# Mutating an antibody Fv against a DUF1127 protein

The target was a DUF1127 domain-containing protein from Paracoccaceae.

Target sequence: MHAAALSGPARSRTTTAANNTNHGLLLRVRAYFAGRRVERRTLEELGMTTNRELADLGLSRYDVPRIAALAGRQAAEKFLSA

Starting Fv, numbered sequentially along each chain: VH: QVQLQESGPGLVKPSETLSLTCTVSGFSPSNYADHWVRQAPGKGLEWLGVIWPNGIALYNTPFTSRLTISVDTSKNQFSLKLSSVTAADTAVYYCAREYKGALIHWGQGTLVTVSS VL: EIVLTQSPDFQSVTPKEKVTITCRASQSVEDLLHWYQQKPDQSPKLLIKHASTSESGIPSRFSGSGSGTDFTLTINSLEAEDAATYYCQQIFSSPRTFGQGTKLEIK

Predicted structure:
Amino acid sequence: MHAAALSGPARSRTTTAANNTNHGLLLRVRAYFAGRRVERRTLEELGMTTNRELADLGLSRYDVPRIAALAGRQAAEKFLSA
Amino acid sequence: QVQLQESGPGLVKPSETLSLTCTVSGFSPSNYADHWVRQAPGKGLEWLGVIWPNGIALYNTPFTSRLTISVDTSKNQFSLKLSSVTAADTAVYYCAREYKGALIHWGQGTLVTVSS
Amino acid sequence: EIVLTQSPDFQSVTPKEKVTITCRASQSVEDLLHWYQQKPDQSPKLLIKHASTSESGIPSRFSGSGSGTDFTLTINSLEAEDAATYYCQQIFSSPRTFGQGTKLEIK
Repeated sequence: MHAAALSGPARSRTTTAANNTNHGLLLRVRAYFAGRRVERRTLEELGMTTNRELADLGLSRYDVPRIAALAGRQAAEKFLSA
Repeated sequence: QVQLQESGPGLVKPSETLSLTCTVSGFSPSNYADHWVRQAPGKGLEWLGVIWPNGIALYNTPFTSRLTISVDTSKNQFSLKLSSVTAADTAVYYCAREYKGALIHWGQGTLVTVSS
Repeated sequence: EIVLTQSPDFQSVTPKEKVTITCRASQSVEDLLHWYQQKPDQSPKLLIKHASTSESGIPSRFSGSGSGTDFTLTINSLEAEDAATYYCQQIFSSPRTFGQGTKLEIK
């Protein structure tokens, strides 16, 4: 069973002097949908997971929506700081 | 082989913030979660919360407004901050590492006394 | 929140006796319940996982059974070093509550 949303820290967002990251409106829209994609995938993965498997990850079925939302917000934030 | 050690002040004044750090050493398998559990003198175990390596945390309901758990994987550490403490927060605080739902490795525990 | 109620709270026991400790959950936790032992001035130690699976290195005199709401930890032939407080913990739902504990002392 895989729960990518609970894996180790996301990659560093260290910025160099030649940073090509654009924080404009278009980039913020893309970050939003990146976060929604991660949230949806997390819900799907954990929704297919038994109560035993969830418990073995430290979760309950009742935690799944909150965990998915947190994973989505984290993904959007990482997208913007990349 | 995995070892956990709690550290931090043993005495905290009322209304201040209790701050503890757990340092993890030794070889550790992947897919773990780290917990804080406390035990008031003469009382039972009370689960406080859990944090995963990615920084996501869940808290016991009465603590959601006062408790923050954080992790620093580069230092193999995770920490606890409990704000606005009272005498009721006097306890031995344990850190523990979970594998597959069970708290396998425990620190030795550290007594924190909340007193003027 | 799921409340776990252990019975008895305290028991004074003679070595070699069979000891039974119960844990009752306020709602079903399936088999998602663990047992821990805490000796005086020590950290808790995992004994039994998922109601009935013994952790590696645990003496065979310890066994667990039950599912749903009713769980039992059994010590078949008590040894002096088994004087400790025993806790059940459910992992079915957050918060992952512990029972109030059962303290065993040796006569």

All structures and effects on binding were computed, not measured.

## Light-chain p.Ile91Val

This CDR-L3 mutation improved predicted binding. Isoleucine had packed against target Ala55, whereas valine, one carbon smaller, only grazed Ala55 and Leu59. The lighter contact did not by itself explain the gain. This mutant became the current lead.

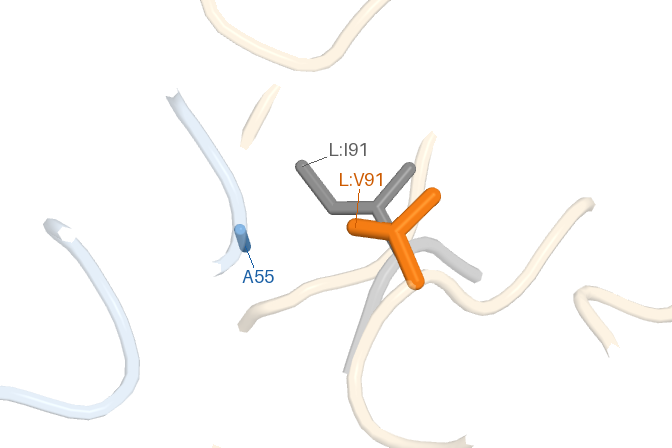
Light-chain p.Ile91Val beside target Ala55, with the old side chain gray, the new one orange and the target blue. Throughout, dashed lines are the polar contacts of just the one model drawn; only those that persist from model to model count as bonds in the text.

## Light-chain p.Arg96Val

Predicted binding was sharply reduced by this CDR-L3 mutation. Arginine had rested against target Gly58, and the mutant could not be placed reliably on the target. A short, branched side chain probably lacked the reach, so arginine stayed.

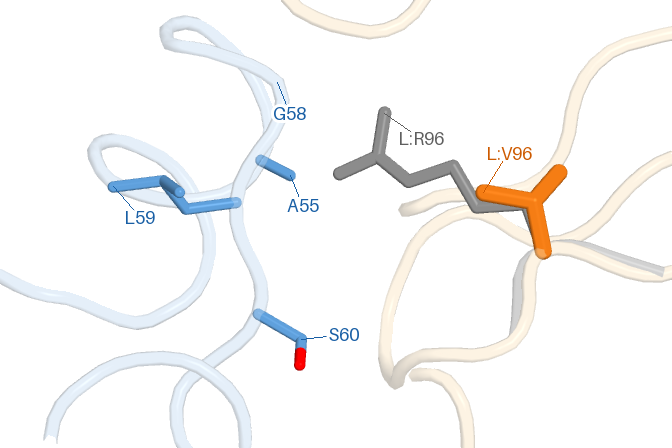
Light-chain p.Arg96Val overlaid on the earlier pose, with target Ala55, Gly58, Leu59 and Ser60.

## Heavy-chain p.Trp52Tyr

Tyrosine at this CDR-H2 position underperformed the current lead in silico. Tryptophan had hydrogen-bonded to the backbone of target Leu57 while covering Gly58, Leu59 and Ile67. The mutant's pose was uncertain, but a phenol may be unable to reproduce the indole's combination of bonding geometry and breadth.

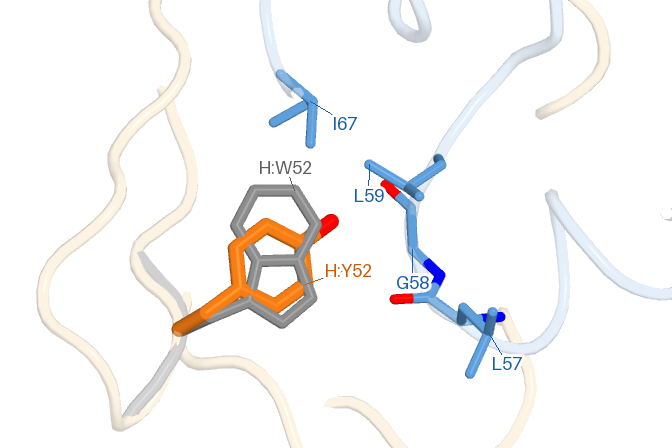
Heavy-chain p.Trp52Tyr overlaid on the earlier pose, with target Leu57, Gly58, Leu59 and Ile67.

## Heavy-chain p.Lys100Tyr

This CDR-H3 mutation left predicted binding essentially unchanged and was not kept. Both side chains merely brushed target Asp56, suggesting that lysine's positive charge contributed little despite the nearby acid.

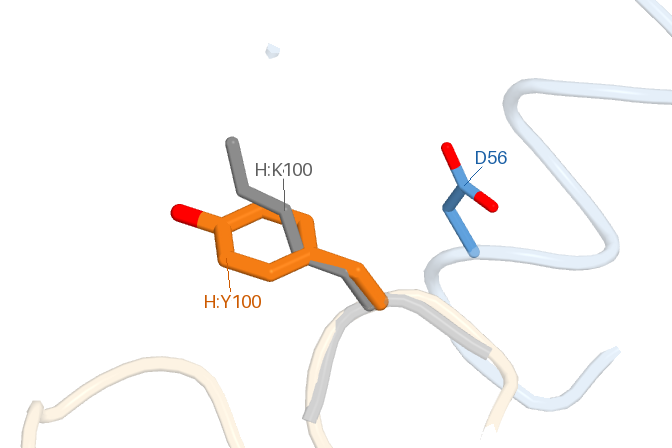
Heavy-chain p.Lys100Tyr near target Asp56, with the earlier binder overlaid on the new pose.

## Light-chain p.Leu32Tyr

The predicted effect of tyrosine here was strongly negative. The CDR-L1 leucine had nestled against Asn51, Arg52 and Ala55 on a target helix. No dependable pose emerged for the mutant, perhaps because the rigid ring was too large for that patch.

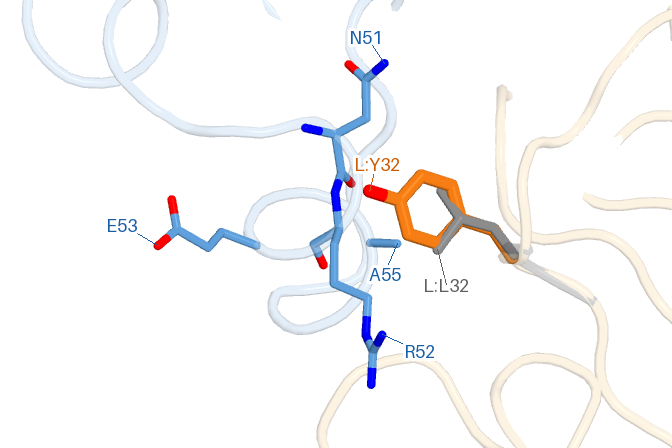
Light-chain p.Leu32Tyr overlaid on the earlier pose, with target Asn51, Arg52, Glu53 and Ala55.

## Heavy-chain p.Trp52Val

This mutant was predicted to bind more weakly than the current lead. Its placement was unresolved, but valine can supply neither tryptophan's side-chain hydrogen bond to target Leu57 nor its broad packing surface. Together with the tyrosine result, this pointed to a preference for the indole itself.

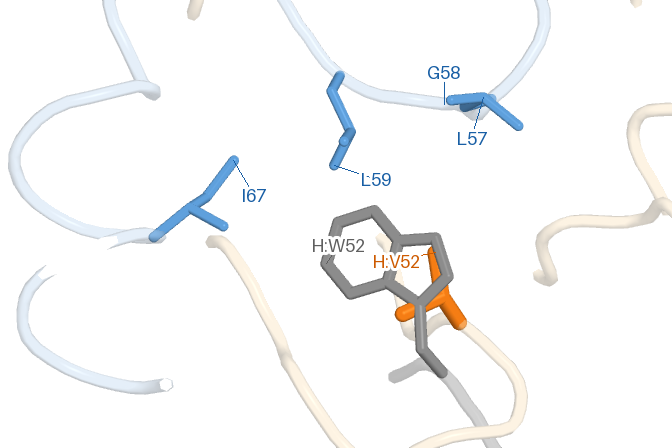
Heavy-chain p.Trp52Val with target Leu57, Gly58, Leu59 and Ile67.

## Heavy-chain p.Leu58His

Histidine in this CDR-H2 position greatly reduced predicted binding. Leucine had lain against target Asp63, Arg66 and Ile67, while the mutant had no well-defined binding mode. A polar ring plausibly made a poor partner for Ile67 and the carbon stems of its charged neighbors.

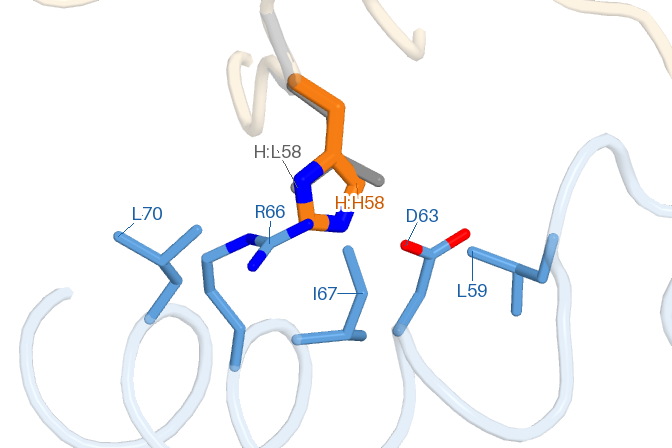
Heavy-chain p.Leu58His overlaid on the earlier pose, with target residues including Asp63, Arg66 and Ile67.

## Light-chain p.Arg96Trp

The tryptophan mutant underperformed in silico. Its pose was too uncertain to show what replaced arginine's contact with target Gly58. Since neither a small nor a large hydrophobic residue served, arginine's flexibility or polar tip probably mattered.

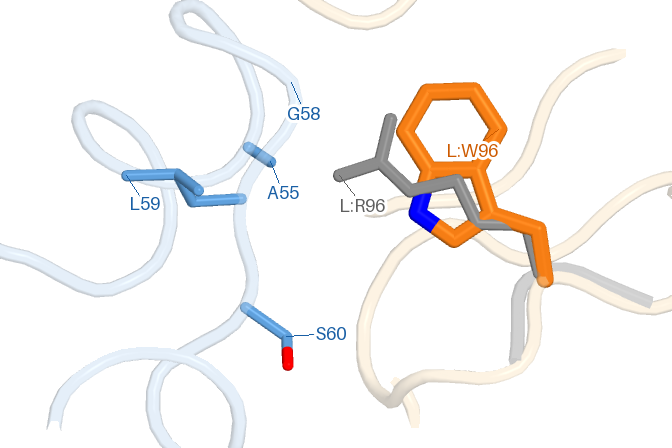
Light-chain p.Arg96Trp overlaid on the earlier pose, with target Ala55, Gly58, Leu59 and Ser60.

## Heavy-chain p.Leu58Ala

With alanine here, the Fv was predicted to bind far more weakly. The mutation removed most of the side chain that had met target Asp63, Arg66 and Ile67, and no trustworthy complex resulted. Alongside histidine, this suggested that the site needed both volume and aliphatic character.

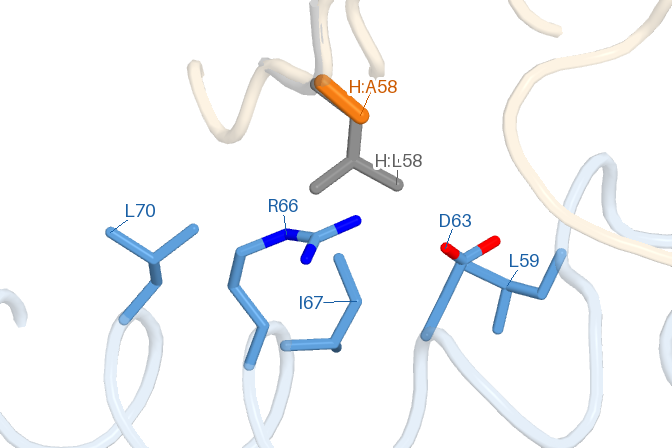
Heavy-chain p.Leu58Ala overlaid on the earlier pose, with target residues including Asp63, Arg66 and Ile67.

## Heavy-chain p.Glu98Gln

This CDR-H3 mutant was predicted to bind far more tightly and became the current lead. Glutamate had hydrogen-bonded to the backbone of target Gly58; glutamine bonded instead to the backbone of Ala55 and Asp56. The side chains are similar in size, but an amide can donate hydrogen bonds where a carboxylate only accepts them. That likely suited the carbonyls near the end of this helix, and losing a negative charge near target Asp56 may also have helped.

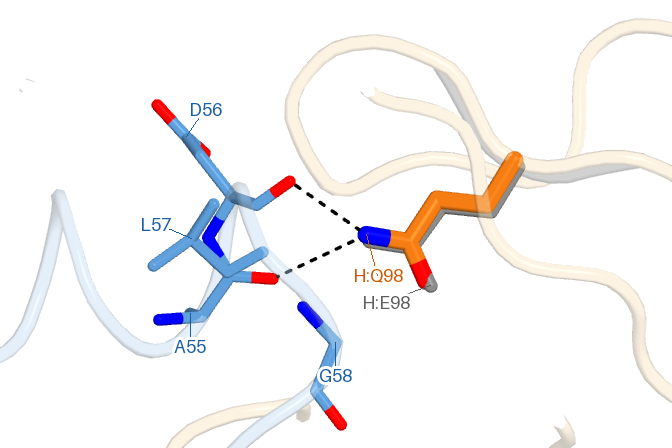
Heavy-chain p.Glu98Gln with target Ala55 through Gly58, the earlier binder overlaid on the new pose.

## Heavy-chain p.Ile104Glu

Predicted binding stayed about the same with this CDR-H3 mutation, so isoleucine was retained. Neither residue touched the target consistently, which probably explains why such different chemistry was tolerated.

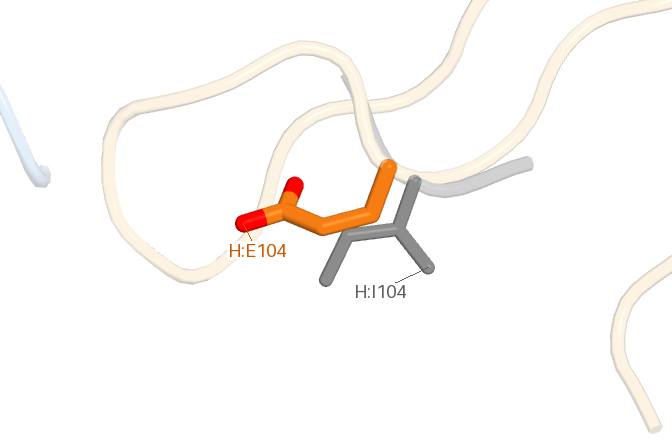
Heavy-chain p.Ile104Glu, with no target residue near enough to draw.

## Light-chain p.Glu30Ile

This CDR-L1 mutation had a negative predicted effect. Glutamate had formed a hydrogen bond with target Asn51, which isoleucine only skimmed. A polar interaction was apparently given up for little packing in return.

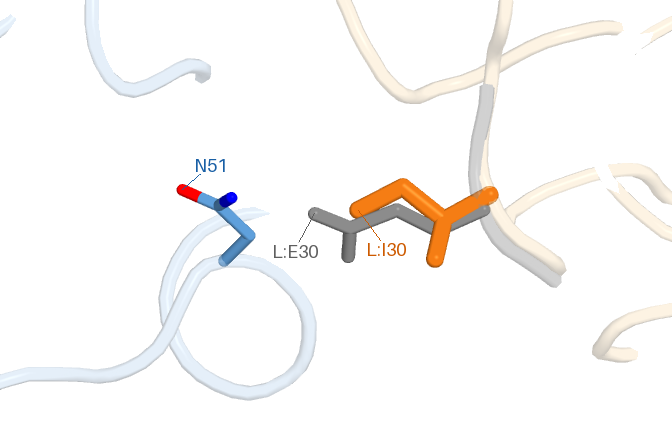
Light-chain p.Glu30Ile beside target Asn51.

## Light-chain p.Phe92Gly

Glycine at this CDR-L3 position outperformed the current lead in silico and was carried forward. Phenylalanine had made only glancing contact with target Asn51, Ser60, Arg61 and Tyr62, and glycine still grazed Ser60 and Tyr62. Dropping an underused ring may have let the loop settle better, although the contacts did not establish this.

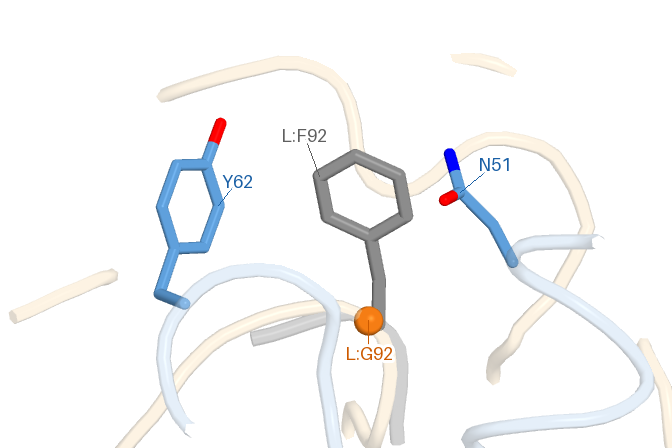
Light-chain p.Phe92Gly with target Asn51 and Tyr62.

## Heavy-chain p.Ala33Leu

Predicted binding was much reduced by this CDR-H1 mutation. Leucine packed against target Leu57, which alanine had scarcely reached. However, heavy-chain Gly101 lost its backbone hydrogen bond to target Asp56, and light-chain Arg96 lost its packing against target Gly58. The added bulk seemed to gain a local contact by displacing more valuable ones.

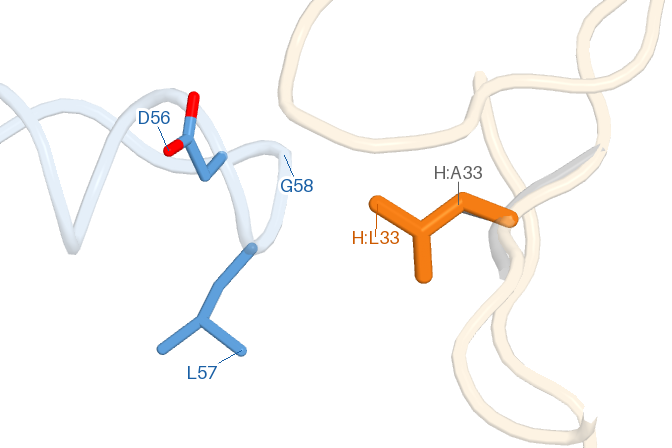
Heavy-chain p.Ala33Leu with target Asp56, Leu57 and Gly58, the earlier binder overlaid on the new pose.

## Light-chain p.Asp31Glu

The predicted effect of lengthening this CDR-L1 acid was roughly neutral, and aspartate stayed. Both residues formed a salt bridge with target Arg52, so the pairing appeared to accommodate either length.

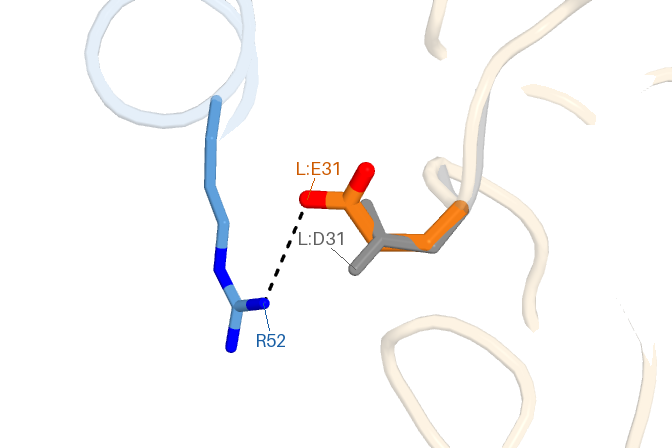
Light-chain p.Asp31Glu beside target Arg52, with the earlier binder overlaid on the new pose.

## Heavy-chain p.Gln98Ser

Serine reduced predicted binding relative to the current lead. Glutamine's hydrogen bonds to the backbone of target Ala55 and Asp56 disappeared, and serine made no lasting contact, probably because it was too short. Light-chain Arg96 also lost its hydrogen bond to the target Ala55 backbone. New packing of heavy-chain Lys100 against target Asp56 evidently did not compensate.

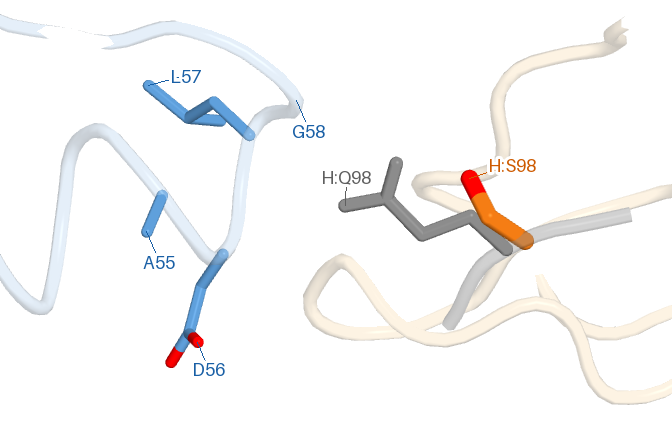
Heavy-chain p.Gln98Ser with target Ala55, Asp56, Leu57 and Gly58.

## Heavy-chain p.Glu98Gln with light-chain p.Ile91Val/p.Phe92Gly

The best design combined these three mutations. It had a confidently modelled interface and was predicted to bind far more tightly than the starting Fv.

Final sequence: VH: QVQLQESGPGLVKPSETLSLTCTVSGFSPSNYADHWVRQAPGKGLEWLGVIWPNGIALYNTPFTSRLTISVDTSKNQFSLKLSSVTAADTAVYYCARQYKGALIHWGQGTLVTVSS VL: EIVLTQSPDFQSVTPKEKVTITCRASQSVEDLLHWYQQKPDQSPKLLIKHASTSESGIPSRFSGSGSGTDFTLTINSLEAEDAATYYCQQVGSSPRTFGQGTKLEIK

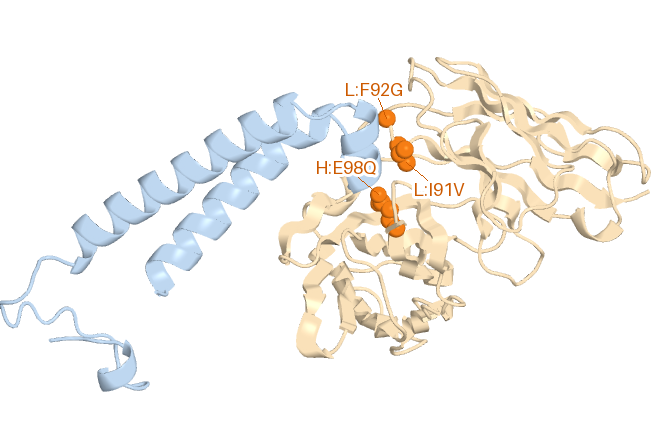
The final complex, with the target pale blue, the binder pale orange and the mutated side chains as orange spheres.

## What this target wants from a binder

The predictions favor hydrogen bonds to the target backbone from Ala55 to Leu57. Heavy-chain Gln98 supplied a neutral amide with enough reach, supported by heavy-chain Trp52, the heavy-chain Gly101 backbone and light-chain Arg96.

Along the target helix bearing Ile67, they favor hydrophobic packing from the broad indole of heavy-chain Trp52 and the aliphatic heavy-chain Leu58. Around target Asn51 and Arg52, the preferred light-chain residues were a hydrogen-bonding glutamate at 30, either acid at 31 and leucine at 32.

Smaller residues were favored at light-chain 91 and 92 and heavy-chain 33. The predictions argue against adding bulk at heavy-chain 33 or light-chain 32, shortening heavy-chain 52, 58 or 98, and replacing light-chain Glu30 or Arg96 with hydrophobic residues.